# Editing an antibody against SrrA

The target is the transcriptional regulatory protein SrrA from Lachnospiraceae: MIPKEICKDYIIEYKNLIINLRCRLVMVSGHLVTLYPKEFAMLCLLANYPGWVFTKEQIYEEVYSDILPIYVDNTIYCLVYSLRKKLEANSKYIQTVRGVGYKFVIPEE

The starting antibody Fv, numbered sequentially along each chain: VH: DVQLQESGPSLVKPSQTLSLTCSVTGDSITSQEWSWIRKFPGNRLEYMGYVLSKRNIYYNPSLKSRISITRDTSKNQYYLDLNSVTTEDTATYYCANLPRDYWGQGTLVTVSA VL: DIVLTQSPATLSVTPGNSVSLSCRASQSISSYLHWYQQKSHESPRLLIKFASQLLSGIPSRFSGSGSGTDFTLSINSVETEDFGMYFCQQSYNNSYTFGGGTKLEIK

Predicted starting complex, target first:
């Protein structure tokens, strides 16, 4: 359960995916999922801008802002892989844009 | 509560650079998108651009050669510079965070000799 | 660039009647279309996001529909406070564009 009254202004909500930005909580198909800080940051970046394509460099800058950009492609690839695994069936929300980067897609009914 | 306030000159001469500041209070400007929009005398809105981070900046192609949007996170401010203005740049300028629906009150800038 | 064409440019209505405002995109933008209201001397205010999602605090007489290229904002039983400018805005493809606006005025 996501605490509704504590963080209501910072909730991103889709049918099977609920993200509480302030409480750092994620519900996947009704169940709480534990994400590592970097996984949560990437999910929030993408889900806040549905339909927008972010390059691996752009994702790295937002997620690892205080860390020198070492091995960006592999780092982001591994992060996306880990995040998608934890999202289970909802991994469809995060689409690869071949040769460019990643985007969040608003699910159809 | 988050507030945005535009500041800068109300009158600019043609060929000069229009420079505006947006001051943000009530939240940090880091890791959020910050926009400039203008409204022309005929009530038409034009999206000018945003800054999200160093690698996440967008400029309207019609303004691309003249526009610069920057930020200073230590002052919690972001800025618009529009070069080589003409009378057609006369408009009310807004700073905004569109995803959150935060807007400044707008500032009228007149470009005239 | 994605162009949003709003029609009509001006819509005159007697309070109590219902109206529909049109926004057409130059290419498919899925459901990434939003509606704003701007009254005289005020900043724009978001009414509807993602074509049909009414924001909290906005009267239920407002509704939105459409996807792809054709979008509609409907106001059921217009009230005097509803007069002003209405803009559609797209958020597709890492950019933003505003439509030309529809002025809703008293008949």

Every structure and binding outcome here is a computed prediction, not a measurement.

## Heavy-chain N56L, light-chain N93T and S95H

Heavy-chain Asn56 rests on target Gln58, while light-chain Asn93 and Ser95 graze target Trp52. After these edits, is predicted binding more or less avid?

Result: Far less avid. No reliable pose emerges, and no single edit can be blamed. The starting sequence remains the working design.

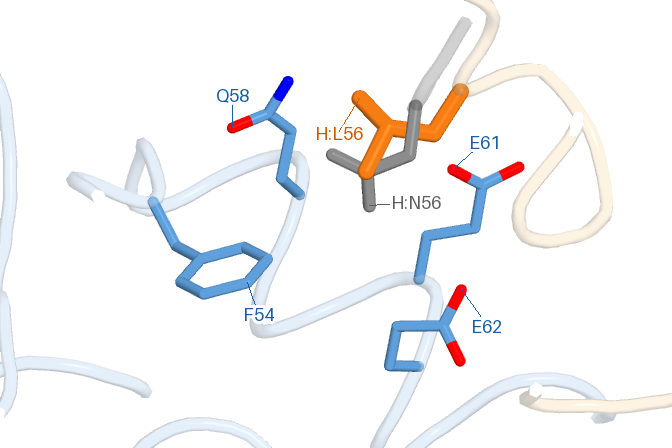
Heavy-chain N56L overlaid on the earlier pose near target Gln58, with old side chains gray, new ones orange and target residues blue. Here and below, any dashes link polar atoms that lie close in one sampled model; the description keeps to bonds found in a majority of the models.

## Heavy-chain S31R and R55T

Ser31 brushes target Glu62. Arg55 lies against target Glu57 and Glu61, its backbone hydrogen-bonding to Gln58 and Glu61. Imagine both replaced: how would affinity compare?

Result: Much lower, by prediction, with no settled pose. Arginine may crowd position 31, or branched threonine may strain the loop.

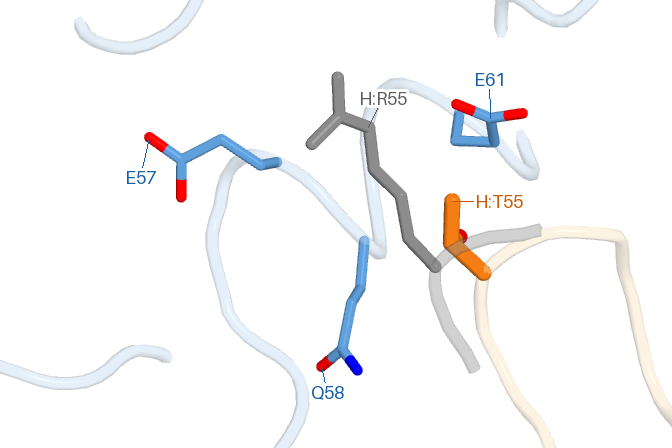
Heavy-chain R55T with target Glu57, Gln58 and Glu61.

## Heavy-chain P99W and R100T, light-chain N93L

Pro99 grazes target Tyr49, Arg100 target Tyr10 and Leu21, and Asn93 target Gly51 and Trp52. Are these edits tolerated?

Result: No, predicted affinity collapses and the pose is uncertain. Such faint original contacts do not explain the loss.

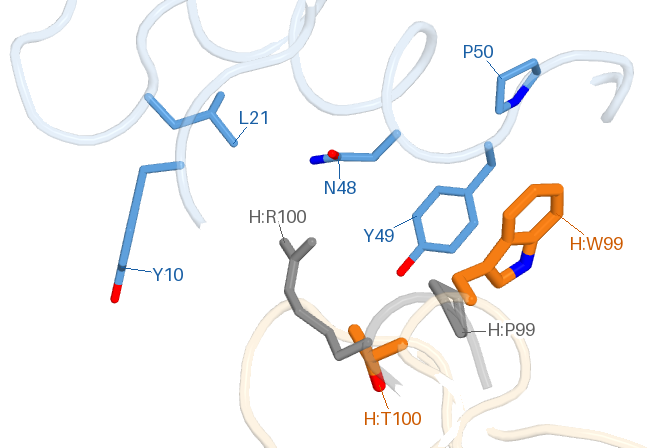
Heavy-chain P99W and R100T with target Tyr10, Leu21 and Tyr49.

## Heavy-chain K54R and R100Y, light-chain N93D

Lys54's backbone hydrogen-bonds to target Glu61; Arg100 and Asn93 only skim the target. Does this mutant bind more or less avidly?

Result: Far less avidly, the prediction suggests, with no dependable pose. Removing a positive charge and adding a negative one may suit this partly acidic surface poorly.

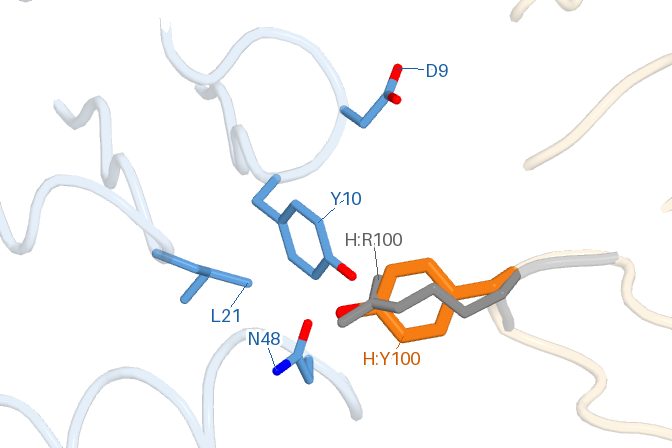
Heavy-chain R100Y overlaid on the earlier pose near target Asp9 and Tyr10.

## Heavy-chain S53E and R55G, light-chain F50Y

Ser53 hydrogen-bonds to target Glu61 and Glu62, Arg55 lies along the same helix, and Phe50 covers target Pro50 and Ile106. How would this mutant's affinity compare?

Result: Predicted affinity is far lower, and the complex is unresolved. A glutamate at 53 would plausibly repel the target's glutamates.

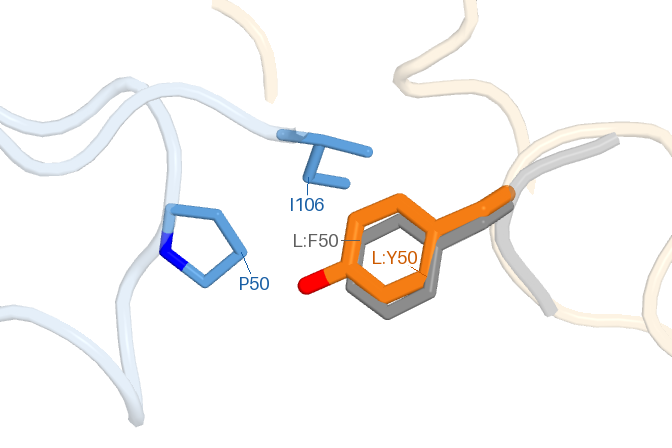
Light-chain F50Y overlaid on the earlier pose near target Pro50 and Ile106.

## Heavy-chain P99R, light-chain L54S and Y96E

Pro99 brushes target Tyr49, Leu54 has no steady contact, and Tyr96 leans on target Trp52. Are these edits tolerated?

Result: Yes, and predicted affinity even improves. This becomes the working design.

Arg99 packs against target Tyr49 and hydrogen-bonds to the backbone of Asn48. Glu96 still meets Trp52, and Ser54 stays clear. Heavy-chain Leu52 gains target Glu62, while light-chain Tyr32 loses its bond to the target's Ile106 backbone. Arginine's reach may explain the gain, though no mutant isolates it.

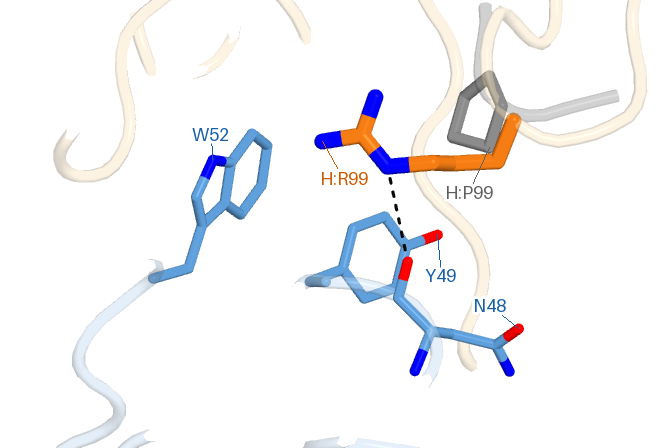
Heavy-chain P99R with target Asn48, Tyr49 and Trp52.

## Heavy-chain S53I, light-chain F50M and N94L

Ser53 bonds to target Glu61 and Glu62, and Phe50 covers target Pro50 and Ile106. Asn94 touches target Trp52 and hydrogen-bonds to Val53's backbone. Is binding now more or less avid?

Result: Far less avid in the model, which finds no convincing pose. Neither isoleucine nor leucine can form those side-chain hydrogen bonds, a possible cause.

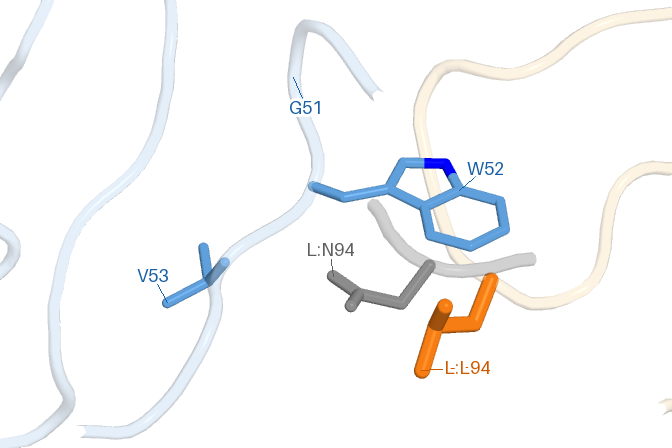
Light-chain N94L overlaid on the earlier pose near target Trp52 and Val53.

## Heavy-chain R100T, light-chain N94L

Arg100 now rests on target Tyr10, and Asn94 holds the target's Val53 backbone. Imagine only these two changed: how would affinity compare?

Result: It is expected to be much lower, with no trustworthy pose. Threonine probably cannot reach Tyr10, and leucine forfeits the bond; either could matter.

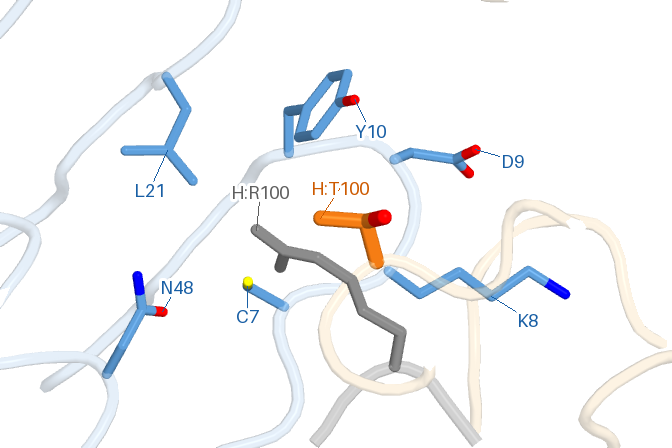
Heavy-chain R100T with target Asp9, Tyr10 and Leu21.

## Heavy-chain Y50F and S53A, light-chain F50Y

Heavy-chain Tyr50 meets target Trp52, Ser53 bonds to target Glu61 and Glu62, and light-chain Phe50 covers target Pro50 and Ile106. Are these edits tolerated?

Result: Yes, with predicted affinity about unchanged. The working design stays.

Both rings keep their partners. Ala53 gives up serine's bonds, and other bonds shift as the backbones of heavy-chain Lys54 and Arg55 engage target Glu62. Small size may therefore matter more at 53 than the hydroxyl.

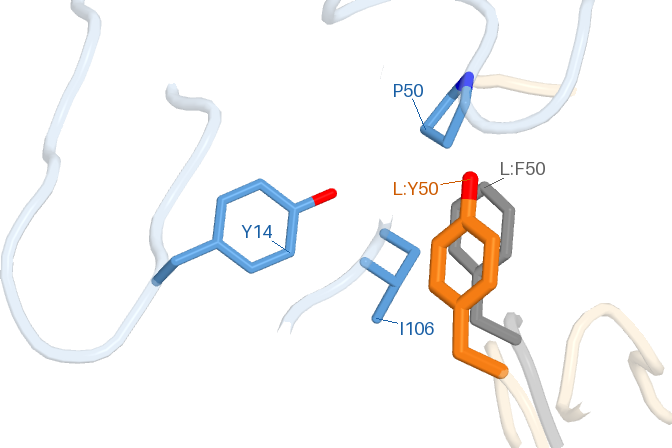
Light-chain F50Y with target Pro50 and Ile106.

## Light-chain S31G, N93F and N94M

Ser31 grazes target Ile106, Asn93 grazes target Gly51 and Trp52, and Asn94 bonds to the target's Val53 backbone. Does this mutant bind more or less avidly?

Result: Far less avidly, by prediction, and its placement is uncertain. Larger, greasy side chains may fit poorly against the target's exposed backbone.

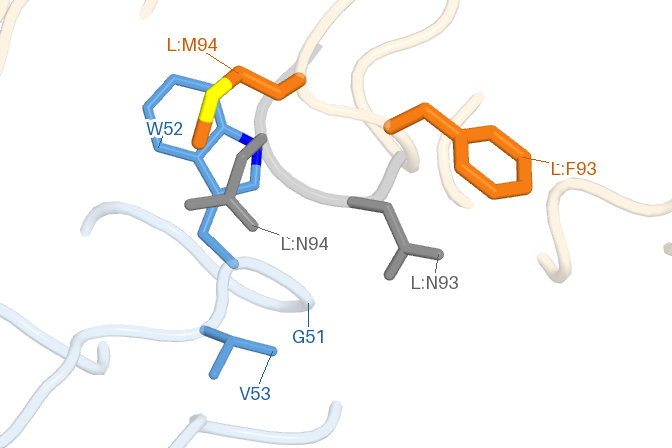
Light-chain N93F and N94M overlaid on the earlier pose near target Gly51, Trp52 and Val53.

## Heavy-chain N56Y, light-chain Y32F

Asn56 rests on target Gln58, and Tyr32 spans target Pro50, Gly51 and Ile106. How would this mutant's affinity compare?

Result: Predicted affinity is lower.

Tyr56 adds target Trp52, Phe54 and a bond to Val53's backbone, and heavy-chain Arg71 forms a salt bridge with target Glu62. However, Phe32 keeps only Pro50, heavy-chain Ser53 loses its hydrogen bonds, and Arg55 loses its bond to target Glu61. The new ring may displace its own loop, so added contacts need not help.

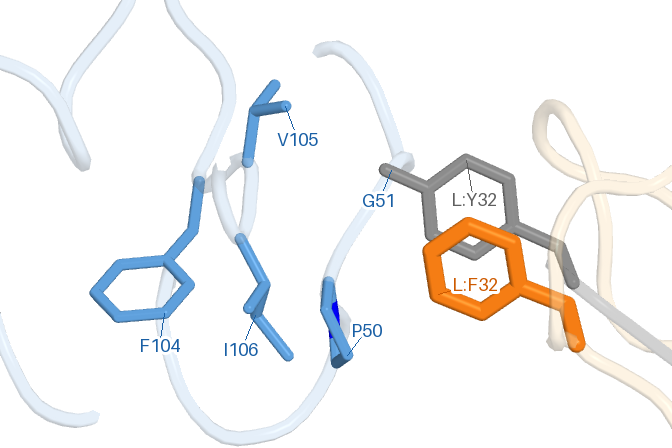
Light-chain Y32F with target Pro50, Gly51 and Ile106.

## Heavy-chain S31T and R55Y, light-chain N94R

Ser31 now hydrogen-bonds to target Glu62, Arg55's backbone to target Gln58 and Glu61, and Asn94 to the target's Val53 backbone. Are these edits tolerated?

Result: No, predicted affinity falls sharply and no clear pose forms. Changed shapes could disrupt any of these bonds.

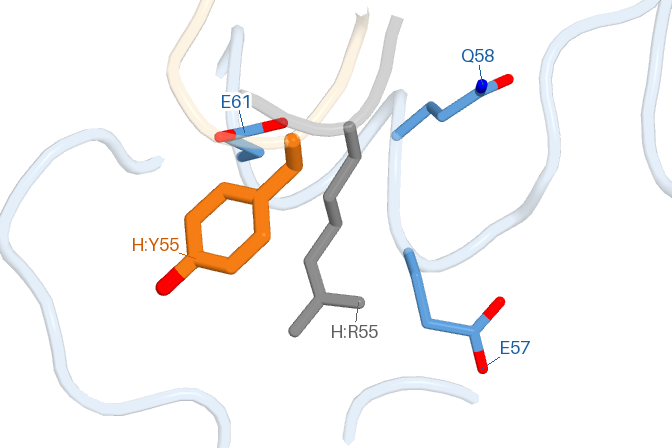
Heavy-chain R55Y overlaid on the earlier pose near target Glu57, Gln58 and Glu61.

## Heavy-chain Y50K and L52G, light-chain Y32W

Tyr50 meets target Trp52, Leu52 target Tyr49 and Glu62, and Tyr32 target Pro50, Gly51 and Ile106. Is binding now more or less avid?

Result: Far less avid in the model, with no credible pose. The heavy-chain edits probably strip away hydrophobic packing, and tryptophan may be oversized.

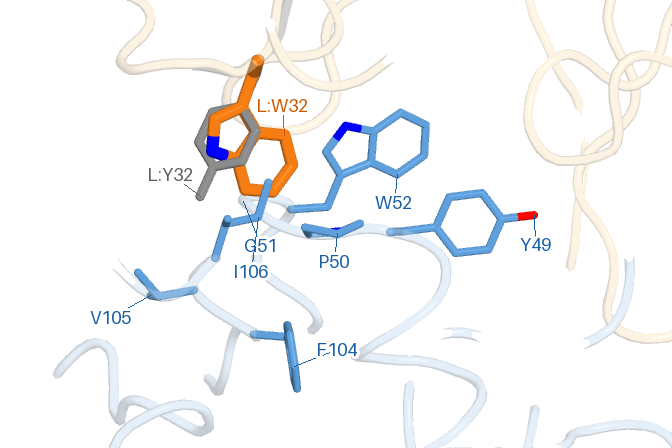
Light-chain Y32W overlaid on the earlier pose near target Pro50, Gly51 and Ile106.

## Heavy-chain K54R and R100S

Lys54 touches target Glu61 and bonds to it through its own backbone; Arg100 rests on target Tyr10. How would this mutant's affinity compare?

Result: Lower, the prediction says.

Arg54 keeps the backbone bond but not the packing, Ser100 makes no steady contact, and light-chain Asn94 loses its bond to target Val53. Shortening residue 100 is the likelier cause, though it is not tested alone.

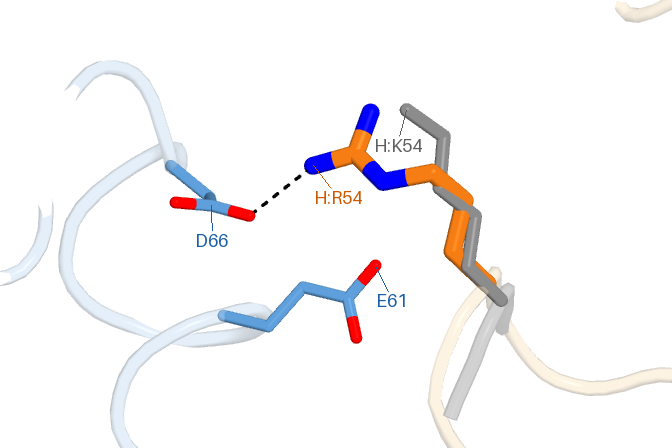
Heavy-chain K54R with target Glu61 and Asp66.

## Heavy-chain S31G and E33A

Ser31 bonds to target Glu62. Glu33 lies against target Tyr49 and Trp52, its backbone bonding to Tyr49. Are these edits tolerated?

Result: Yes, and predicted affinity rises. This becomes the working design.

Ala33 keeps those contacts, while Gly31 only skims the target. Heavy-chain Leu52 gains target Leu45, and Arg99 loses its bond to target Asn48. Trimming both side chains may allow a closer fit and avoid burying a charge.

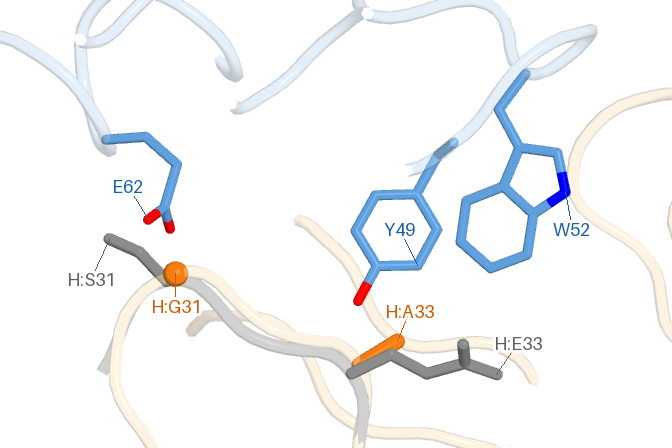
Heavy-chain S31G and E33A with target Tyr49, Trp52 and Glu62.

## Heavy-chain R55S, light-chain L55V

Arg55 lies against target Glu57 and Glu61, its backbone bonding to Gln58 and Glu61. Leu55 has no steady contact. Does this mutant bind more or less avidly?

Result: Apparently neither; predicted binding looks unchanged, and the working design stays.

Ser55 keeps the backbone bond to Gln58 and hydrogen-bonds to Glu61, while Val55 stays clear. Arginine's charge therefore seems dispensable here.

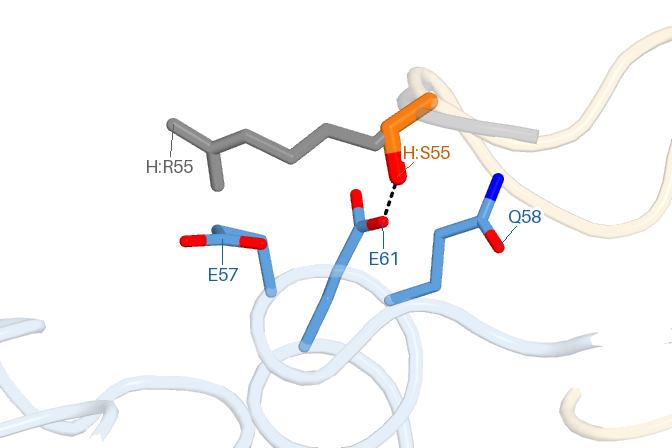
Heavy-chain R55S with target Glu57, Gln58 and Glu61.

## What SrrA wants from a binder

The best design carries heavy-chain S31G, E33A and P99R with light-chain L54S and Y96E. It has a confidently modelled interface and is predicted to bind far better than the start: VH: DVQLQESGPSLVKPSQTLSLTCSVTGDSITGQAWSWIRKFPGNRLEYMGYVLSKRNIYYNPSLKSRISITRDTSKNQYYLDLNSVTTEDTATYYCANLRRDYWGQGTLVTVSA VL: DIVLTQSPATLSVTPGNSVSLSCRASQSISSYLHWYQQKSHESPRLLIKFASQSLSGIPSRFSGSGSGTDFTLSINSVETEDFGMYFCQQSYNNSETFGGGTKLEIK

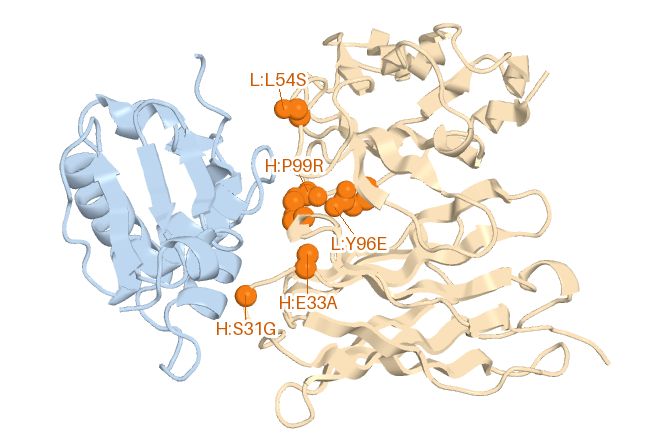
The final complex, target pale blue and binder pale orange, with changed side chains as orange spheres.

The predictions favor enclosing the target's Tyr49–Val53 loop. That means aromatic rings at heavy-chain 50 and light-chain 50, tyrosine at light-chain 32 and leucine at heavy-chain 52. Light-chain Asn94 supplies a hydrogen bond to the loop's backbone, while the backbones of heavy-chain 33 and light-chain 91 bond to target Tyr49 and Trp52.

They also favor small residues at heavy-chain 31 and 33, and arginines at 99 and 100 reaching target Tyr49 and Tyr10. Against the target's acidic Glu57–Glu62 helix, heavy-chain 53 accepts serine or alanine, and 55 arginine or serine.

The predictions argue against bulk or negative charge at heavy-chain 53, large hydrophobic residues at heavy-chain 56, and replacing heavy-chain Arg100 or light-chain Asn93 and Asn94. Because every mutant combines edits, these preferences remain inferences.